Scientist: How does an antibody grip a surface made mostly of β-strands, where greasy side chains lie among charged ones that are costly to take out of water? That is the problem posed by this site on UPF0235 protein EYM_04550 from Ignicoccus.

The target sequence is MEELVKVCVKPNSAKSEVVGWEGDCLVVRVDAPPERGKANKELIKLLKKYFKAKDIEIVKGATSKVKLIRVVK

The starting antibody Fv is VH: QVQLQQSGAEVKKPGESLKISCEASGYDVTDFYIGWVRQMPGKGLEWMGIIYLENSDTRYSPPFQGQVTITADRSITTAYLEWSSLKASDTAMYYCARQDRRSFSRDYNPWGQGTLVTVSS VL: DIQMTQSPDSLAVSLGERATINCESSQTLLDSEFDIYFLAWYQQKPGQPPKLLISWADRRRSGVPDRFSGSGSGTSFTLTISSLQAEDVAVYYCQQTVSLPRTFGQGTRLEIK

Predicted complex (target, then binder):
């Protein structure tokens, strides 16, 4: 199953966790600085576990706190 | 498991009322909308309207506004399409389809199997 | 309301050949926040409900064969079947998902030549 999900990232958090849905956005805390690459790698790992996904891809918003994510299960 | 199960085919006469159903088993009512689509014999797909089962918020395509009623019973995760007085021109296949509220695509997946409504004198 | 017009209304293509179906919208289907297009493609085989093939103009859904691809931008979109199979005989519909009311193209009937 493949789906596109809007994700809203909160960087510099005490721990990495999926907070939950607020409207159409999945809110996620990331224990990493907002600098590109680091937060995105942590986000991909977290979402892969959360969705039990075969693949997670940032489709749009790689440099933005609001991202469009492709989830392949 | 996500499924849409529609009520069975109907044969009616003009002027009769009708209410057909779409049961969305395996879904949380807060997570989706149900859309209704008409397909007249040999014709294309026509979007009729959409309902959020959780609160019955409903939107219609203009040609169908006031011509049909879309309702829901959230306690059994079911949407309905209702006519107060059928016409022969209402003869068609009627599909329900799910729009996932959490998906940013806003398209329909899955679709129900369809309910054939035949209205003849 | 956004009008959706498909072309051709029907086409016949030989097995293994490329089939191309066009869809034109009366207004842009762009989401400016993410630079993506709210355009879906459906396949409807005889006696069956429609099946979602492609979302976002170009994203193939799970279980859809690799020979199906979508492309386009603005108001002009294309569904391509790179090597037609017998099982691909169907009517194909585009749908805009930008705004309510949702609207479908009139459909394109695809047959084996």
């Amino acid at each position: 199953m493949e789906e596109l999900v809007k994700v809203c990232v909160k960087p510099n958090s005490a721990k990495s966790e999926v907070v939950g849905w607020e409207g159409d956005c999945l809110v996620v805390r990331v224990d990493a600085p907002p600098e590109r690459g680091k937060a995105n790698k942590e986000l991909i790992k977290l979402l892969k576990k959360y969705f039990k996904a075969k693949d997670i891809e940032i489709v749009k918003g790689a440099t933005s706190k609001v991202k469009l994510i492709r989830v392949v299960k | 498991q996500v499924q849409l199960q529609q009520s069975g085919a109907e044969v009616k006469k003009p002027g009769e009322s009708l209410k057909i159903s779409c049961e969305a088993s395996g879904y949380d009512v807060t997570d989706f909308y149900i859309g209704w689509v008409r397909q007249m014999p040999g014709k294309g797909l026509e979007w009729m309207g959409i309902i959020y089962l959780e609160n019955s918020d409903t939107r219609y395509s203009p040609p169908f506004q006031g011509q049909v009623t879309i309702t829901a019973d959230r306690s059994i995760t079911t949407a309905y399409l209702e006519w107060s007085s059928l016409k022969a021109s209402d003869t068609a296949m009627y599909y329900c389809a799910r729009q996932d509220r959490r998906s940013f695509s806003r398209d329909y997946n899955p679709w129900g199997q369809g309910t054939l409504v035949t209205v003849s004198s | 309301d956004i009008q959706m017009t498909q072309s051709p209304d029907s086409l016949a293509v030989s097995l293994g050949e490329r089939a191309t179906i066009n869809c034109e919208s009366s207004q842009t289907l762009l989401d400016s926040e993410f630079d993506i297009y709210f355009l879906a493609w459906y396949q409807q085989k005889p006696g069956q409900p429609p099946k979602l093939l492609i979302s976002w103009a170009d994203r193939r859904r799970s279980g859809v064969p690799d020979r199906f691809s979508g492309s386009g931008s603005g108001t002009s979109f294309t569904l391509t079947i790179s090597s037609l199979q017998a099982e691909d005989v169907a009517v194909y519909y585009c749908q805009q998902t930008v705004s309510l009311p949702r609207t479908f193209g009139q459909g394109t009937r695809l047959e084996i030549k």

Colleague: The structures and effects we discuss are all computed, and none is confirmed by experiment. H: and L: mark the binder's heavy and light chains, each numbered sequentially, and unprefixed residues belong to the target. Each variant is compared with the reference, the best design so far. The starting reference has no reliably predicted binding pose.

Scientist: What does L:p.Phe34Met, in CDR-L1, do?

Colleague: It is strongly favored by the calculation and becomes the reference. A defined pose appears, with L:Met34 lying against Val66, Lys67 and Leu68. A flexible, unbranched side chain may fit this strand better than a rigid ring, though there are no dependable phenylalanine contacts to compare.

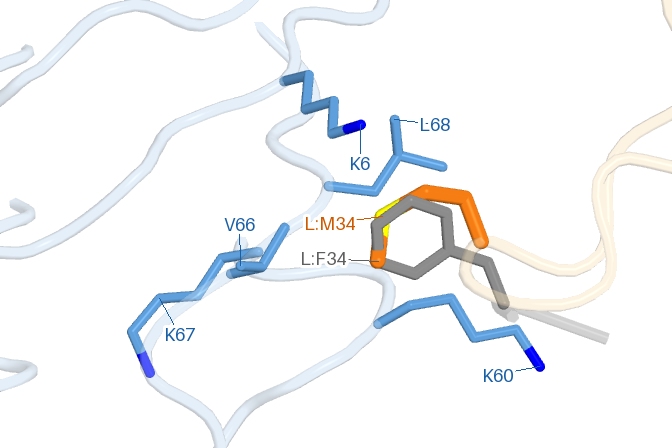
L:p.Phe34Met near Val66, Lys67 and Leu68, with the old side chain gray, the new one orange and target residues blue. These views use one predicted model apiece and draw its polar contacts as dashes; a bond that most other predictions lack is treated as absent in the text.

Scientist: What about H:p.Ser103Thr in CDR-H3 together with L:p.Arg61Lys in CDR-L2?

Colleague: The calculation strongly disfavors the pair. H:Ser103 hydrogen-bonds to Glu3, whereas threonine only rests against it. Lysine at L:61 keeps the salt bridge that arginine makes with Glu3. The lost hydrogen bond could matter, but either swap may be responsible.

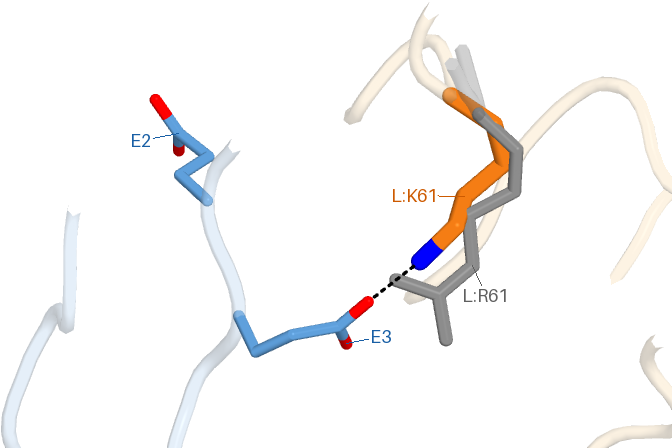
L:p.Arg61Lys beside Glu2 and Glu3.

Scientist: And H:p.Ser103Tyr by itself?

Colleague: That is strongly disfavored. The ring lies against Glu3, Val5 and Phe51, giving up serine's hydrogen bond. L:Ser62 gains Met1, but L:Glu33 loses Val66 and L:Met34 loses Lys67. I infer that the extra bulk shifts the binder and unsettles CDR-L1.

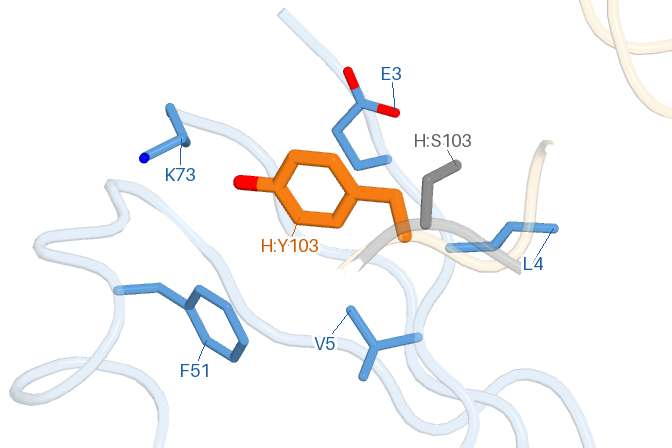
H:p.Ser103Tyr with Glu3, Val5 and Phe51.

Scientist: How does L:p.Ile36Met fare in CDR-L1?

Colleague: It is heavily disfavored, and the prediction no longer settles on a pose. L:Ile36 only grazes Leu68 in the reference, so that contact hardly explains the result. Isoleucine's branched shape may help organize the loop.

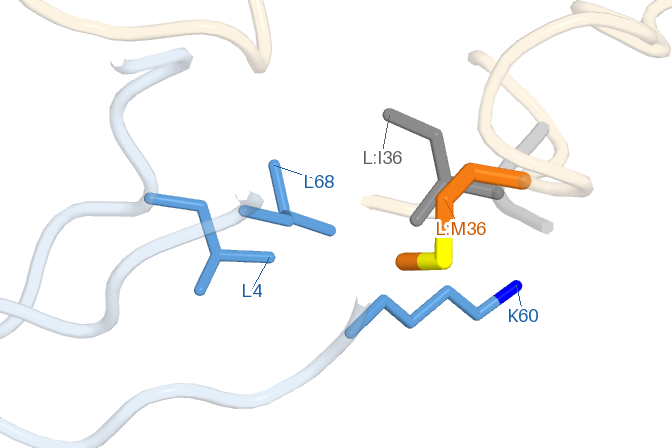
L:p.Ile36Met near Leu4, Lys60 and Leu68.

Scientist: What happens with H:p.Arg102Tyr in CDR-H3?

Colleague: The calculation favors it, so it joins the reference. Both side chains lie against Trp21, but an aromatic ring plausibly suits the indole better here. Contacts also rearrange: H:Arg98 forms a salt bridge with Glu3, H:Asp100 presses against Glu3, and L:Met34 reaches Lys6. Meanwhile H:Ser103 loses its hydrogen bond to Glu3, L:Glu33 leaves Val66, and L:Asp35 stops resting on Lys60. That serine hydrogen bond is evidently dispensable in this setting.

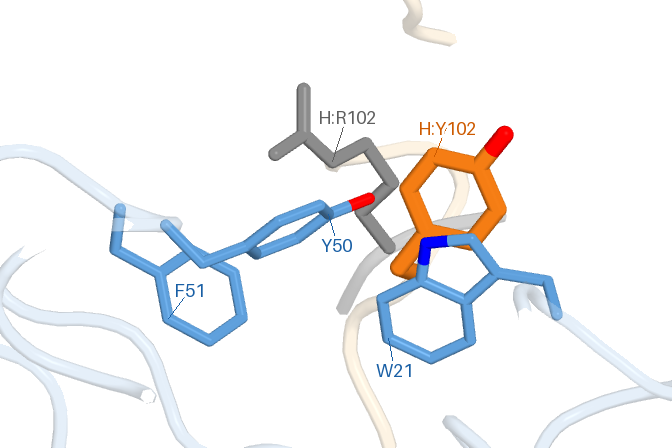
H:p.Arg102Tyr with Trp21, Tyr50 and Phe51.

Scientist: Suppose we combine H:p.Tyr27Phe in CDR-H1 with H:p.Ser105Ile in CDR-H3.

Colleague: Together they are strongly disfavored, leaving no reliable pose. In the reference, H:Tyr27 just brushes Lys73, while H:Ser105 sits against Leu4. Isoleucine might crowd that spot, but this variant cannot separate crowding from the loss of the tyrosine hydroxyl.

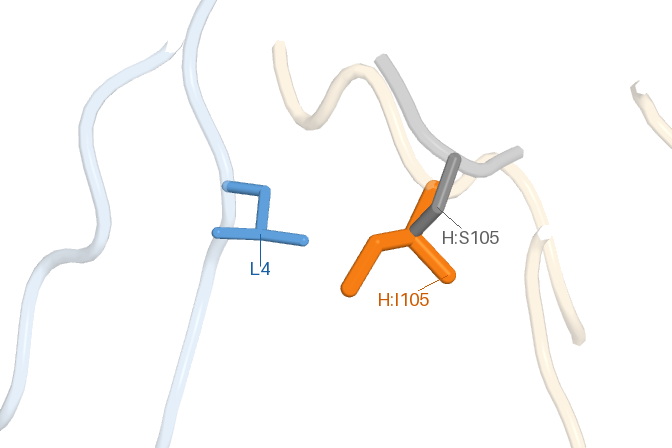
H:p.Ser105Ile next to Leu4.

Scientist: What of H:p.Asp100Lys in CDR-H3 with L:p.Asp35Trp in CDR-L1?

Colleague: This combination is disfavored by a wide margin. Lysine turns a like-charge encounter with Glu3 into a salt bridge, but H:Arg98 loses its own bridge to Glu3. Tryptophan gives up the backbone hydrogen bond of L:Asp35 to Lys60 and scarcely reaches that residue. Although L:Met34 gains Lys60, H:Phe104 loses Val5 and L:Arg59 loses its salt bridge to Glu57. Neither swap can be singled out, but a new charge pair clearly doesn't guarantee a net gain.

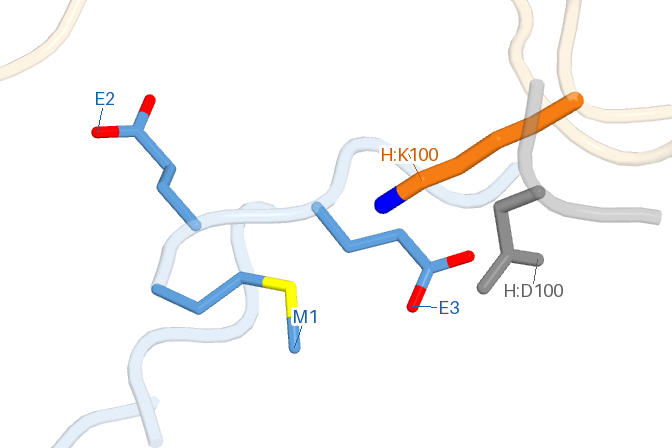
H:p.Asp100Lys near Met1, Glu2 and Glu3.

Scientist: And L:p.Arg59Leu in CDR-L2?

Colleague: That swap is favored and carried forward. L:Arg59 pairs with Glu57 and lies against Val59, but also sits near the positive Arg70. Leucine instead nestles against Leu4. Hydrophobic contact and relief of repulsion apparently outweigh the lost Glu57 bridge, along with the loss of the H:Arg106 salt bridge to Asp24 and the L:Ser62 hydrogen bond to Arg70.

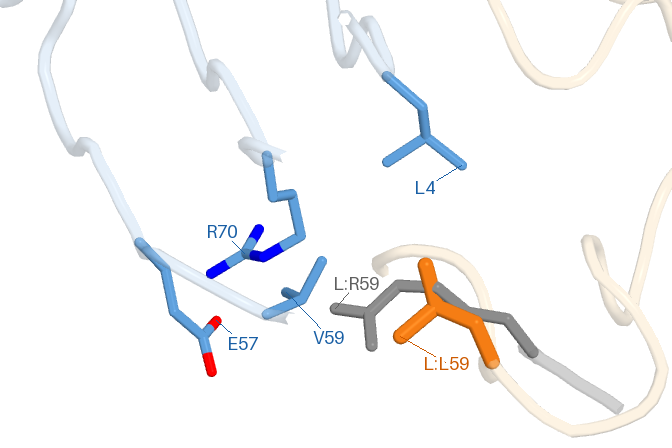
L:p.Arg59Leu among Leu4, Glu57, Val59 and Arg70.

Scientist: How does H:p.Ser103Asp compare?

Colleague: The calculation is essentially indifferent, so the reference stays. Serine now only skims Leu4, while aspartate rests against it and hydrogen-bonds to its backbone. In exchange, H:Arg98 loses its Glu3 salt bridge, H:Phe104 loses Val5, and H:Ser105 loses Leu4. The gains and losses seem to cancel.

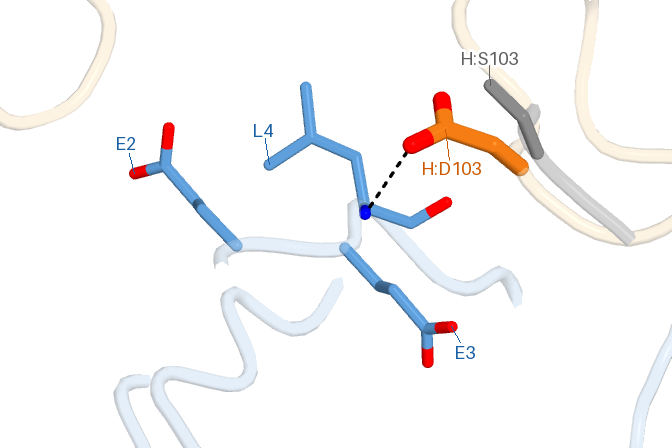
H:p.Ser103Asp with Glu2, Glu3 and Leu4.

Scientist: What does H:p.Phe104Leu do in CDR-H3?

Colleague: It is strongly disfavored, and no dependable pose remains. H:Phe104 makes a backbone-to-backbone hydrogen bond with Leu4 and spreads its ring over Val5, Lys6, Asp24 and Leu68. Leucine is also hydrophobic, but probably too small to cover that patch.

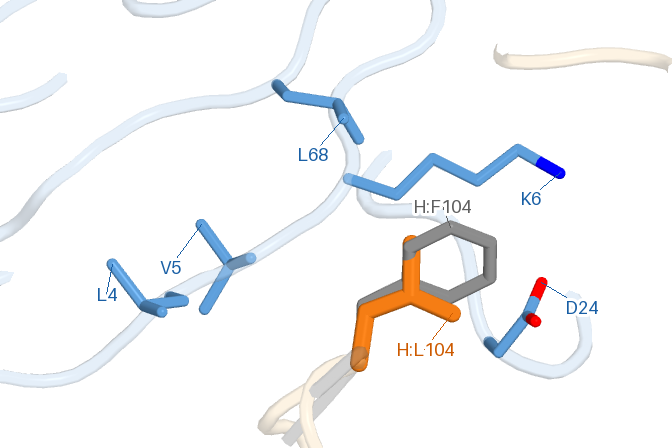
H:p.Phe104Leu with Leu4, Val5, Lys6, Asp24 and Leu68.

Scientist: Consider L:p.Glu33Ala in CDR-L1 plus L:p.Ser55Ile in the framework.

Colleague: The calculation disfavors them sharply. L:Glu33 forms a salt bridge with Lys6, while alanine has no lasting contact with the target. Isoleucine at L:55 settles against Leu4, which serine hardly reaches, but H:Ser105 loses its own contact there. The missing salt bridge and competition for space at Leu4 are both plausible causes.

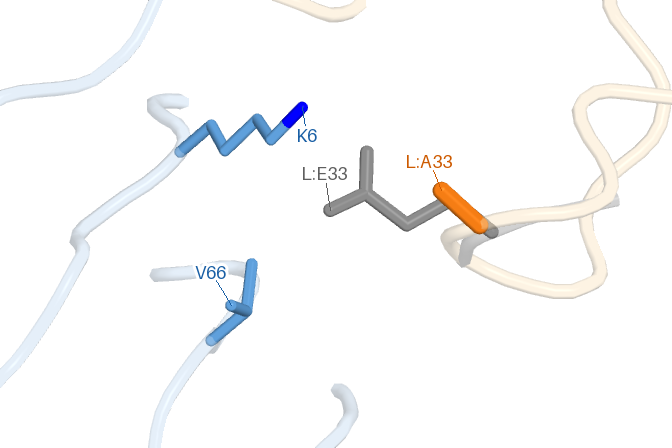
L:p.Glu33Ala near Lys6 and Val66.

Scientist: And H:p.Ser105Tyr alone?

Colleague: It is strongly disfavored, with the pose becoming uncertain. Serine fits against Leu4, and the earlier variant with isoleucine here also lacks a reliable pose. Both results suggest there is little room for a larger side chain.

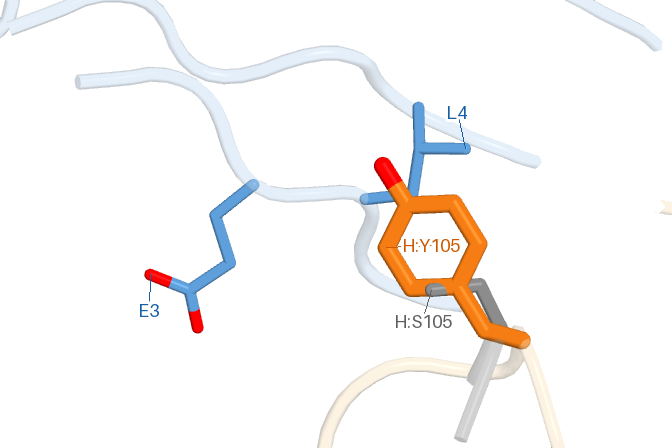
H:p.Ser105Tyr beside Glu3 and Leu4.

Scientist: What comes of L:p.Asp35Glu?

Colleague: It is neither favored nor disfavored to any clear degree, and we keep aspartate. The backbone hydrogen bond to Lys60 survives, the salt bridge to Lys60 goes, and H:Arg98 gains contact with Met1. That salt bridge may therefore contribute little.

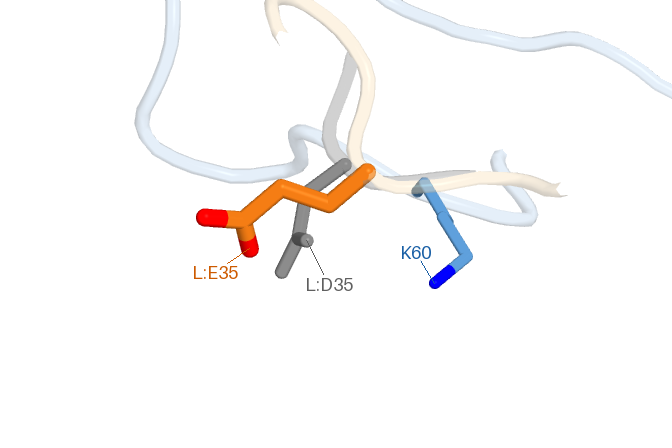
L:p.Asp35Glu next to Lys60.

Scientist: How about L:p.Ile36Leu?

Colleague: The calculation disfavors it. In this reference, L:Ile36 lies against Lys60 and Leu68. Leucine keeps only Leu68, and nearby L:Met34 loses Lys67. Taken with the methionine result, this suggests that branching close to the backbone matters, beyond hydrophobicity alone.

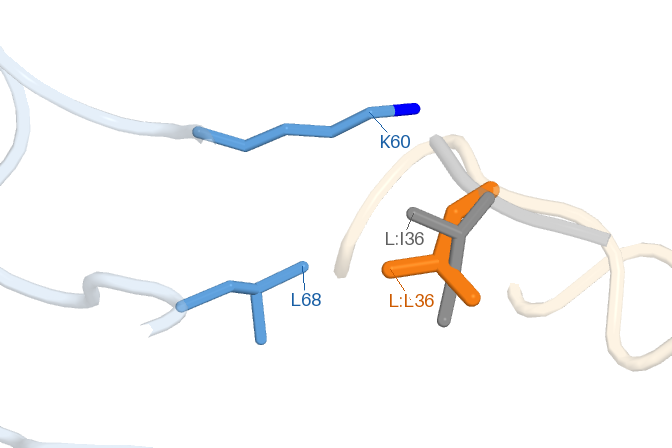
L:p.Ile36Leu with Lys60 and Leu68.

Scientist: What about H:p.Asp100Gly together with L:p.Ser62Ile in CDR-L2?

Colleague: The pair is favored, and both swaps enter the reference. Glycine removes the negative charge pressed against Glu3 and makes only glancing contact. L:Ile62 keeps serine's contact and backbone hydrogen bond with Glu2, while extending to Arg70 and Val72. Less repulsion and broader nonpolar contact could each help, and the credit cannot be divided.

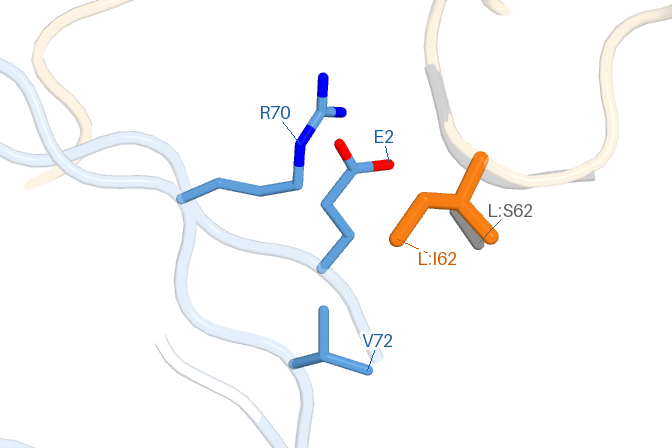
L:p.Ser62Ile with Glu2, Arg70 and Val72.

Scientist: And H:p.Phe104Tyr combined with L:p.Arg61Glu?

Colleague: That variant is heavily disfavored. Tyrosine keeps Lys6 and Leu68 but loses Val5, Asp24 and the backbone bond with Leu4. L:Arg61 lies against Glu2 and Leu4, forming a salt bridge with Glu2 and a hydrogen bond to its backbone; glutamate replaces all this with a like-charge approach to Glu2. H:Tyr102 gains Glu3, Val5 and Phe51, but L:Ile62 loses Val72 and its Glu2 backbone bond, and L:Asp35 loses its Lys60 backbone bond. The interface seems to shift, and either swap could drive that.

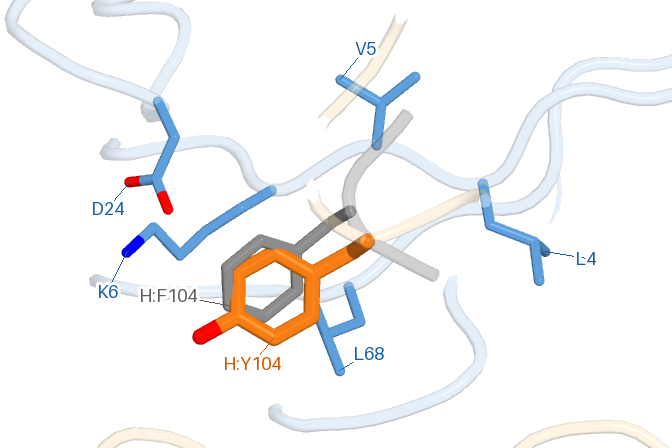
H:p.Phe104Tyr with Leu4, Val5, Lys6, Asp24 and Leu68.

Scientist: How does H:p.Phe104Leu fare against the present reference?

Colleague: It is disfavored, though less severely than before. Leucine retains the Leu4 backbone bond and contact with Val5 and Lys6, but misses Asp24 and Leu68, while L:Met34 loses Lys67. The swaps adopted in between may hold the pose together, yet phenylalanine's reach still appears valuable.

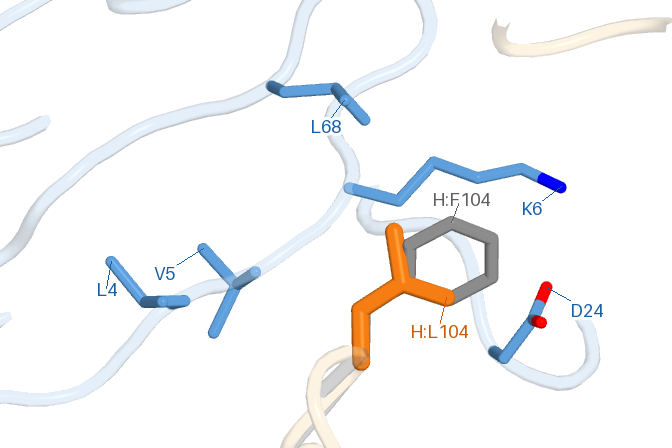
H:p.Phe104Leu near Leu4, Val5, Lys6, Asp24 and Leu68.

Scientist: What does L:p.Met34Trp do?

Colleague: The calculation strongly disfavors it. Tryptophan keeps Val66, Lys67 and Leu68 and adds Lys60 and Gly61, but gives up Lys6, and neighboring L:Asp35 loses its backbone hydrogen bond to Lys60. Given the starting phenylalanine too, I infer that a rigid aromatic side chain fits poorly here.

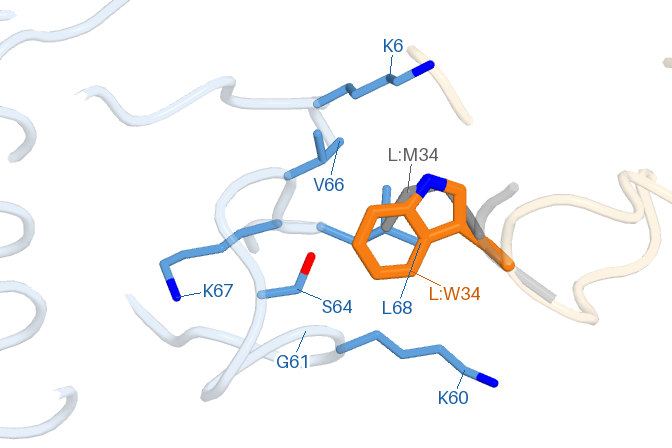
L:p.Met34Trp with Lys6, Lys60, Gly61, Val66, Lys67 and Leu68.

Scientist: Which design comes out best overall?

Colleague: The one carrying L:p.Phe34Met, H:p.Arg102Tyr, L:p.Arg59Leu, H:p.Asp100Gly and L:p.Ser62Ile. It is strongly favored over the start and has a confidently predicted interface.

Its sequence is VH: QVQLQQSGAEVKKPGESLKISCEASGYDVTDFYIGWVRQMPGKGLEWMGIIYLENSDTRYSPPFQGQVTITADRSITTAYLEWSSLKASDTAMYYCARQGRYSFSRDYNPWGQGTLVTVSS VL: DIQMTQSPDSLAVSLGERATINCESSQTLLDSEMDIYFLAWYQQKPGQPPKLLISWADLRRIGVPDRFSGSGSGTSFTLTISSLQAEDVAVYYCQQTVSLPRTFGQGTRLEIK

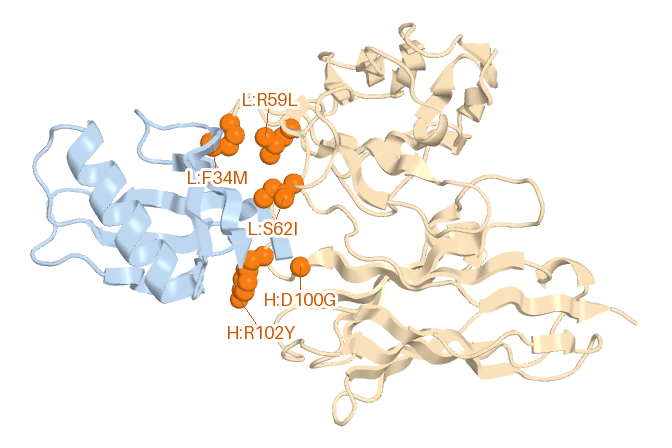
The whole final complex, with the target pale blue, the binder pale orange and side chains that differ from the start as orange spheres.

Scientist: So what does this target want from a binder?

Colleague: The predictions favor a closely fitted hydrophobic center around Leu4 and Leu68. Phenylalanine at H:104 spans it and bonds to the Leu4 backbone, with L:Trp56 touching both leucines. Around it they favor flexible methionine at L:34, β-branched isoleucine at L:36, leucine at L:59, small serine at H:105 and tyrosine at H:102 against Trp21. Isoleucine at L:62 and glycine at H:100 are supported only as a pair.

At the edges, the preferred model matches charges: H:Arg98 with Glu3, L:Arg61 with Glu2, and L:Glu33 with Lys6, though none is tested alone. Backbone hydrogen bonds link L:Asp35 to Lys60, L:Arg60 to Arg70, and L:Arg61 and L:Ile62 to Glu2.

The predictions argue against aromatics at L:34, bulk at H:103 or H:105, shrinking H:104 and reshaping L:36, and more tentatively against like charges beside Glu2, Glu3 or Arg70. Above all, they favor judging a new contact by what it displaces elsewhere.